User: The target is a PE domain-containing protein from Mycobacteroides.

Target: MSWRNTASAEAQEALDTLLSTSIDLAVQNLQKSDSFIPFAVTVNAGQEHSLLSGAGEDAKQTIATLERELASQKDDLAAYALAYDTYVAALGSDAIEVRLQHREGAAMTVHAPYSKRGSIVEVGDLIAQSTTRTIW

Starting nanobody, numbered sequentially: QLQLVESGGGLVQAGGSMRLSCAASGSIRYFPMGWHRQAPGKQRELVAAIGSDSTNYDDSVKGRFTISRDNTKNTVYLQMNSLKVEDTAVYYCARWISMSDYEWVYWGQGTQVTVSS

Modelled complex:
Amino acid sequence: MSWRNTASAEAQEALDTLLSTSIDLAVQNLQKSDSFIPFAVTVNAGQEHSLLSGAGEDAKQTIATLERELASQKDDLAAYALAYDTYVAALGSDAIEVRLQHREGAAMTVHAPYSKRGSIVEVGDLIAQSTTRTIW
Amino acid sequence: QLQLVESGGGLVQAGGSMRLSCAASGSIRYFPMGWHRQAPGKQRELVAAIGSDSTNYDDSVKGRFTISRDNTKNTVYLQMNSLKVEDTAVYYCARWISMSDYEWVYWGQGTQVTVSS
Repeated sequence: MSWRNTASAEAQEALDTLLSTSIDLAVQNLQKSDSFIPFAVTVNAGQEHSLLSGAGEDAKQTIATLERELASQKDDLAAYALAYDTYVAALGSDAIEVRLQHREGAAMTVHAPYSKRGSIVEVGDLIAQSTTRTIW
Repeated sequence: QLQLVESGGGLVQAGGSMRLSCAASGSIRYFPMGWHRQAPGKQRELVAAIGSDSTNYDDSVKGRFTISRDNTKNTVYLQMNSLKVEDTAVYYCARWISMSDYEWVYWGQGTQVTVSS
């Protein structure tokens, strides 16, 4: 059994696009503010992408609301990314955390460490780990 | 899906220079990129890697090869100077994320570099 890329080519492409889009959106928000409100990016079976913007008063509650919204769409979704601001002690850095899940079974958490000086946001090397799915 | 297309390979005399390019069909902006090579009968080996703020080179090419990237053109380059016959190989471009239990990797199809004495 190959240790590499056990997901289908379609699933890999979907997660790749969701990851890149999520980091770009998070960086755009961080260029304008010291933090960003959690959000999700989805792709449905028709390969249409959508943005679910958070609106809660704190990050934890907003993430929970987004997770409920994602779960309510599980029959229509192929994949999603859930993105939020965090701090990773092992890296000693702020990071954009992106949780990625695909209906086919792939799931991972990616950290994009970043630093910010005014409107300048620099993203370091991505670090990822396999996770388990939550809505399928 | 993401495609990586290498170009710039060919025949060059020892001591010469050559520049390889790798054009990606999608964004490379946040991803580690790199060049690997495989000589006949040998395992594929990392030559050079470039992240957001770091580079890494195999000891055999340090001081001679330079990796660079242009994220706006989704392109990665390998400048190869002072080429040796031992550098003869197929050179592959890659984009990846290393994970604790597997790699998420896209590979190009490769470009042949042949260094003649």

Advisor: All structures and shifts in binding here are predictions, not measurements.

User: The first trial changes the binder by R29S and I97V. R29 grazes target D24, and I97 grazes target L19, L126 and A128. What happens?

Advisor: Predicted affinity falls. V97 rests against target L126, but S29 has no lasting contact, and binder S52 loses a hydrogen bond to target V123. Either change could be responsible.

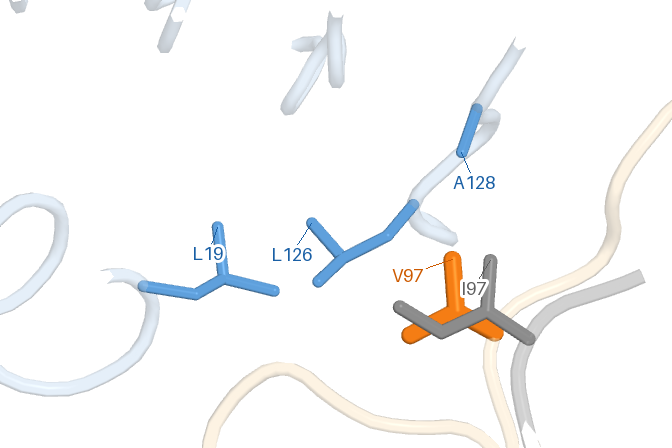
I97V near target L19, L126 and A128, with the old side chain gray, the new one orange and target residues blue. These views use one predicted model apiece and draw its polar contacts as dashes; the description keeps to bonds found in a majority of the models.

User: What about Y30V with S98W? In CDR1, Y30 lies against target I23, D24, V123 and L126 and hydrogen-bonds to D24. In CDR3, S98 brushes target A128.

Advisor: The pair is far inferior by the score, and no reliable complex emerges. Valine may be too small for tyrosine's site, or tryptophan too bulky for serine's.

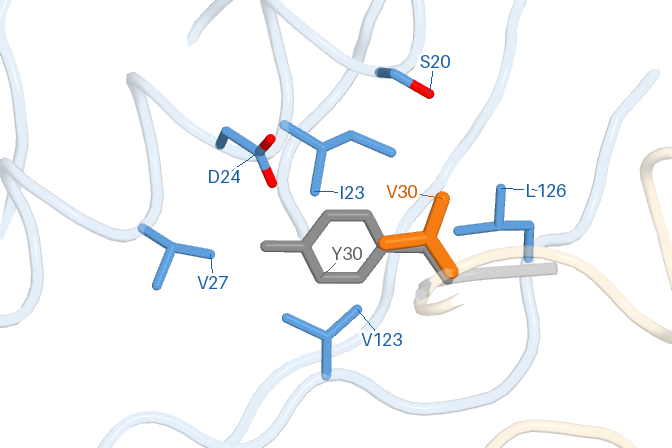
Y30V among target I23, D24, V123 and L126.

User: And Y30F, which keeps the ring, with F31E? F31 touches target L19 and L126.

Advisor: Predicted affinity falls sharply, leaving the binder's placement uncertain. Losing the hydroxyl that bonds to target D24 could hurt, as could putting a charge beside leucines.

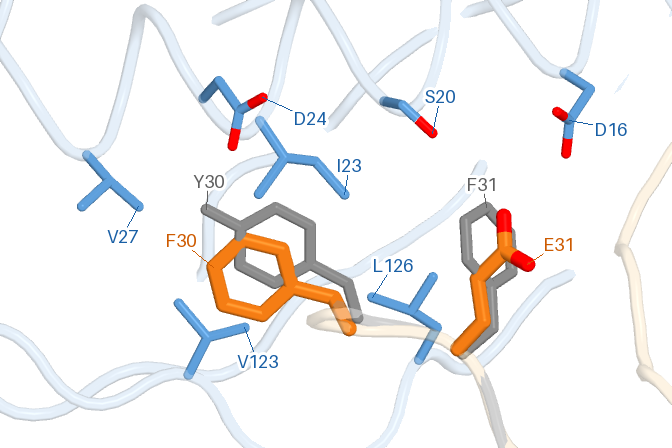
Y30F and F31E, overlaid on the earlier pose, near target I23, D24 and L126.

User: Next come D53N and Y102W. D53 sits near the similarly charged target D125, and Y102 hydrogen-bonds to target S130.

Advisor: Predicted affinity is about unchanged, so neither is kept. N53 skims target E122 and V123, while W102 meets target S2 and W3. Reduced repulsion may offset the lost hydrogen bond.

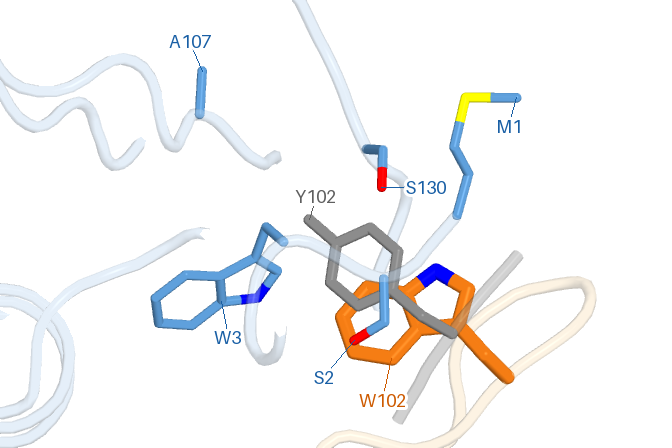
Y102W near target S2, W3 and S130.

User: How do S52A and E103D fare? In CDR2, S52 touches target G124 and hydrogen-bonds to V123 and D125. In CDR3, E103 only grazes target R4.

Advisor: Predicted affinity rises, and this becomes the working design. A52 gives up the bond to target V123 but keeps the G124 contact and its backbone bond to D125. D103 settles against target R4 and hydrogen-bonds to N5. The shorter acid may fit that loop better, though this trial cannot separate the changes.

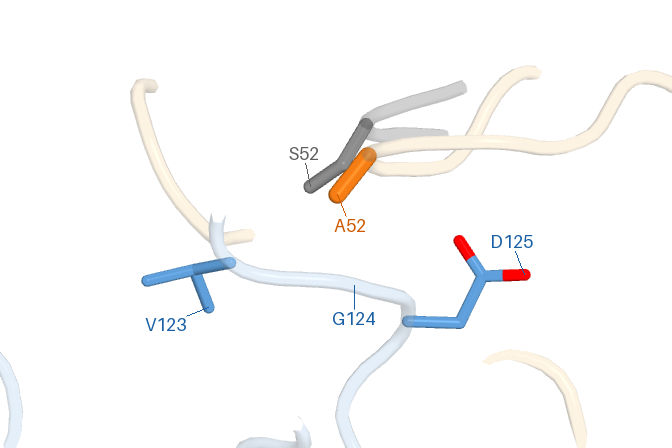
S52A beside target V123, G124 and D125.

User: What of P32V and M99G? P32 has no stable target contact, and M99 now leans on target D125.

Advisor: They roughly tie with the working design by the score and are dropped. V32 makes no lasting contact either, and G99 just reaches target A128. A new backbone bond between binder S98 and target A128 may compensate for lost packing.

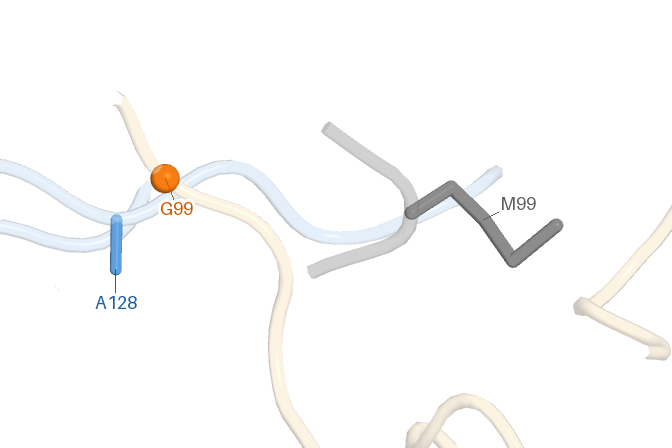
M99G near target A128, with the old binder overlaid on the new pose.

User: And G51S with S100G? G51 lightly touches target D125, and S100 target I127.

Advisor: This variant is inferior by the score. S51 hydrogen-bonds to target D125, but binder S54 stops doing so, and G100 loses contact. The serines may compete for the same acid.

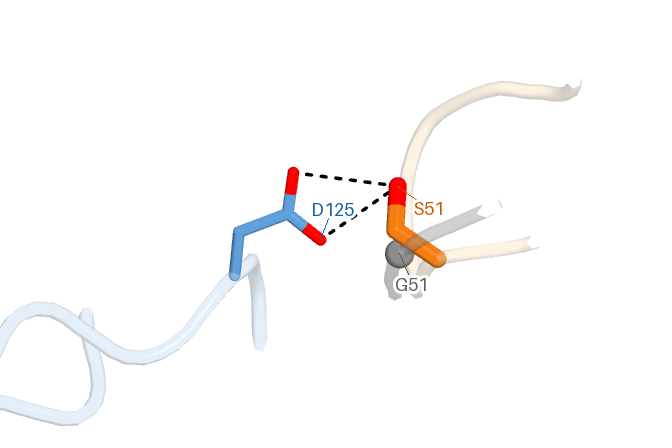
G51S beside target D125.

User: Suppose G51S comes with D103E instead, replacing the aspartate that holds target R4 and N5?

Advisor: Predicted affinity falls. S51 again takes over binder S54's bond to target D125, and E103 finds no steady partner. Both effects plausibly contribute.

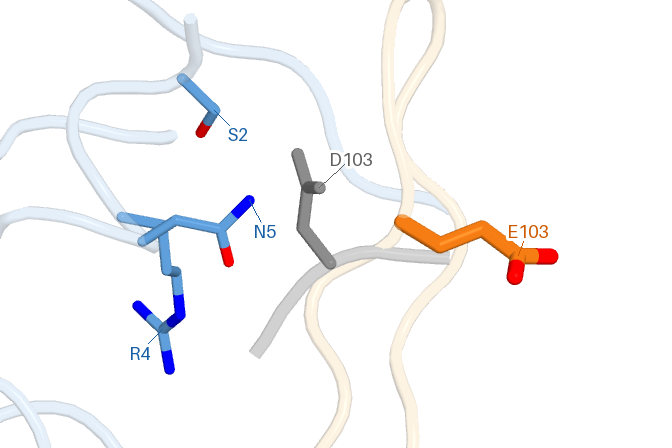
D103E near target S2, R4 and N5.

User: What do Y30L and R95K do? Y30 covers the target patch around I23, and R95 forms a salt bridge with target D16.

Advisor: They bring a large fall in predicted affinity, with no dependable pose. Leucine lacks tyrosine's ring and hydroxyl, and lysine may bridge less well than arginine, but there are no contacts to confirm either idea.

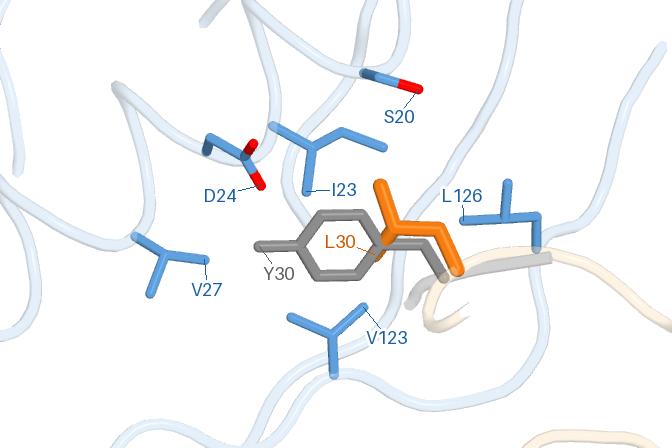
Y30L among target I23, D24, V123 and L126.

User: How about Y30T at that patch, with S100F where serine brushes target I127?

Advisor: By the score it is far inferior, and the binder cannot be placed with confidence. Threonine's hydroxyl probably cannot reach as far as tyrosine's, though the added phenylalanine could also interfere.

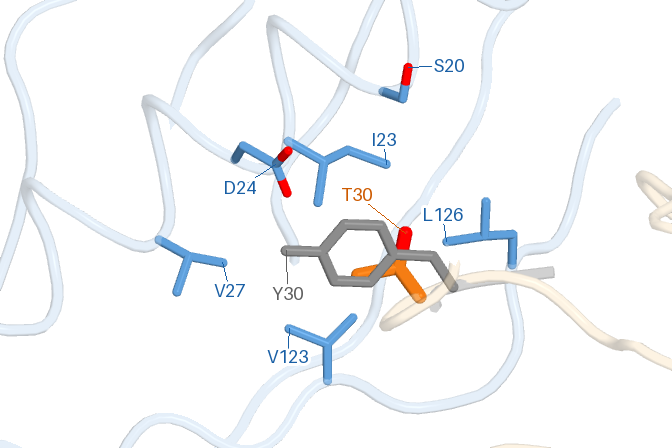
Y30T among target I23, D24, V123 and L126.

User: Next are S54G and D103E. S54 hydrogen-bonds to target D125, while D103 engages target R4 and N5.

Advisor: Predicted affinity falls. G54 makes no lasting contact, and E103 merely grazes target R4. Loosening the hold on both target loops seems to outweigh gains elsewhere, such as binder I97 meeting target L126.

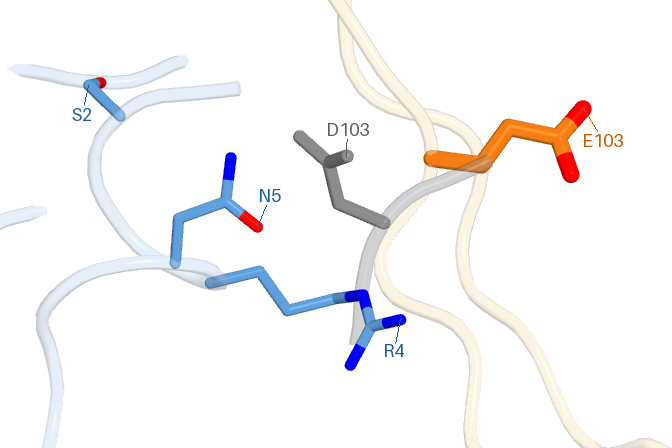
D103E beside target S2, R4 and N5.

User: And Y30I with R95K, at the target's I23 patch and D16 salt bridge?

Advisor: The fall in predicted affinity is steep. I30 nestles against target S20, I23 and L126 but offers no hydrogen bond to D24, and K95 hardly reaches target D16. A new salt bridge from binder R29 to target D24 apparently cannot make up for this.

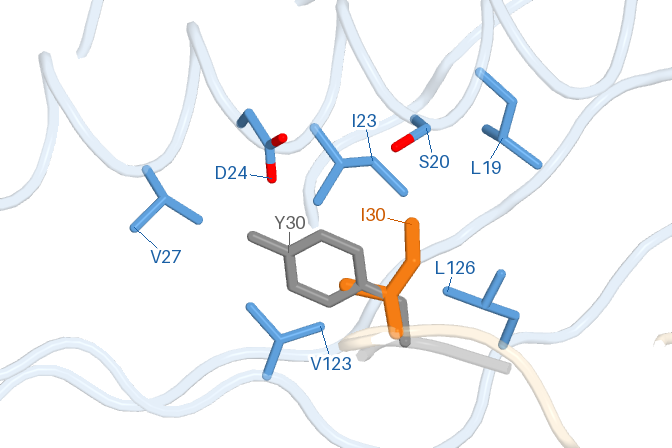
Y30I among target S20, I23, D24 and L126.

User: What about W104D and Y106S in CDR3? W104 lies against target Q12, L15 and M108, and Y106 skims target Q12 and D16.

Advisor: Predicted affinity holds about level, and the working design stays. D104 hydrogen-bonds to target S2, W3 and R4, and S106 to R4 as well. These polar contacts may replace what tryptophan's packing provides.

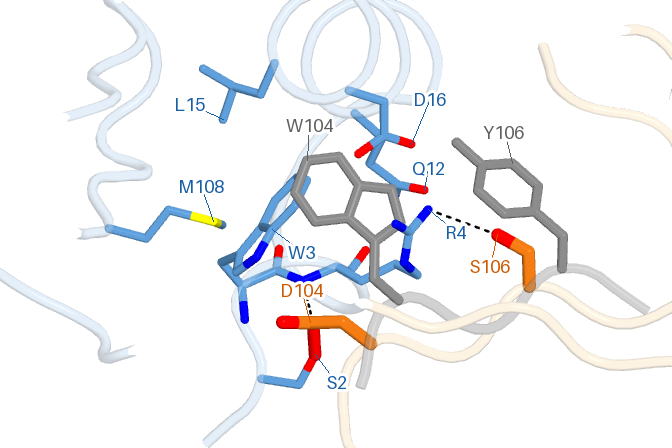
W104D and Y106S near target S2, W3, R4, Q12, L15 and M108.

User: How do D53S and Y102F compare? D53 touches target G124 and bonds through its backbone to D125, whose charge it shares. Y102 now has no stable target contact.

Advisor: The pair is superior by the score and joins the working design. S53 hydrogen-bonds to both the side chain and backbone of target D125, and binder S54 adds a backbone bond to it. F102 remains unengaged. Trading repulsion for hydrogen bonds is the likely reason, although D53S is never tried alone.

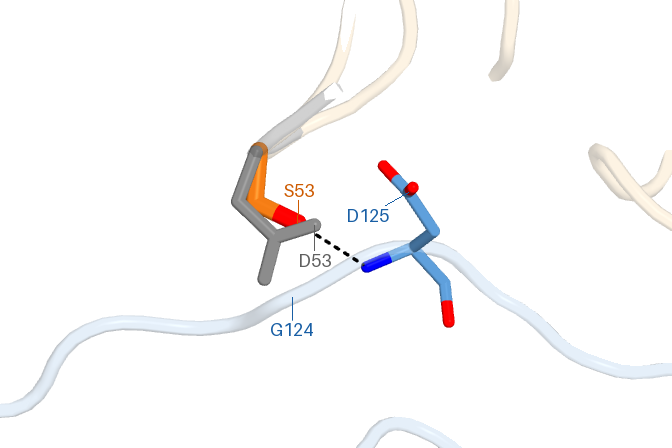
D53S beside target G124 and D125.

User: And Y30H with G51A? Y30 still contacts target I23, D24, V123 and L126, and G51 grazes target D125.

Advisor: Predicted affinity falls. H30 keeps target I23 and the bond to D24 but loses V123 and L126. A51 presses on target D125, while binder S53 and S54 each lose a bond to it. The smaller ring may cover too little, and the added methyl may crowd CDR2.

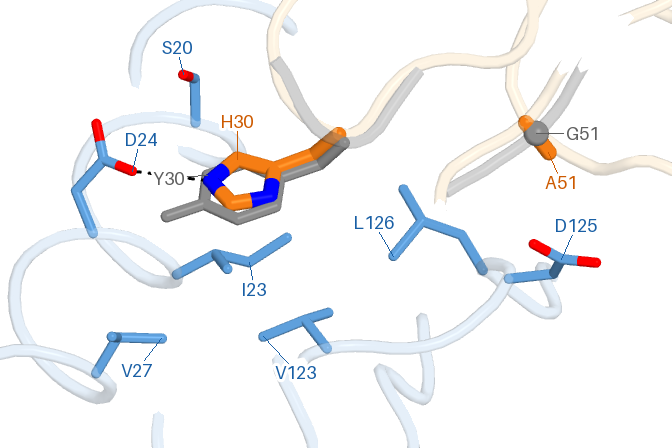
Y30H and G51A near target I23, D24, V123, D125 and L126.

User: Which design is best overall?

Advisor: The one carrying S52A, D53S, Y102F and E103D. It is far superior to the start by the score, and its interface is confidently predicted.

Final sequence: QLQLVESGGGLVQAGGSMRLSCAASGSIRYFPMGWHRQAPGKQRELVAAIGASSTNYDDSVKGRFTISRDNTKNTVYLQMNSLKVEDTAVYYCARWISMSDFDWVYWGQGTQVTVSS

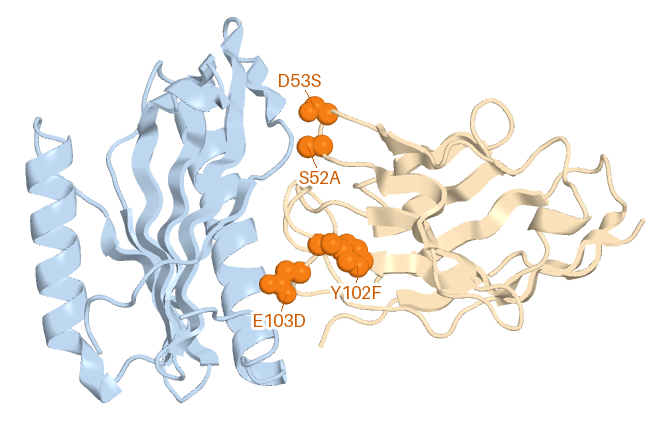
The final complex, with the target pale blue, the binder pale orange and side chains that differ from the start as orange spheres.

User: What does this target want from a binder?

Advisor: The predictions favor tyrosine at binder position 30, where it covers target I23, V123 and L126 and hydrogen-bonds to D24. Every variant replacing it fares worse, though each carries a second change. The histidine variant, which keeps a ring and the bond, suffers least.

Around target D125, they favor small, uncharged CDR2 residues: G51, A52 and the hydrogen-bonding S53 and S54. Elsewhere, the favored design sets hydrophobic F31 against target L19, pairs R95 with target D16, and pairs the short acid D103 with target R4. Binder I97, S98 and M99 line the target's D125 to A128 stretch. W104 lies against target W3, Q12, L15 and M108, though a polar variant there does about as well.

They suggest avoiding replacements for binder Y30, a side chain at 51, acids at 31 or 53, lysine at 95 and glutamate at 103, with the caution that each lesson comes from paired changes.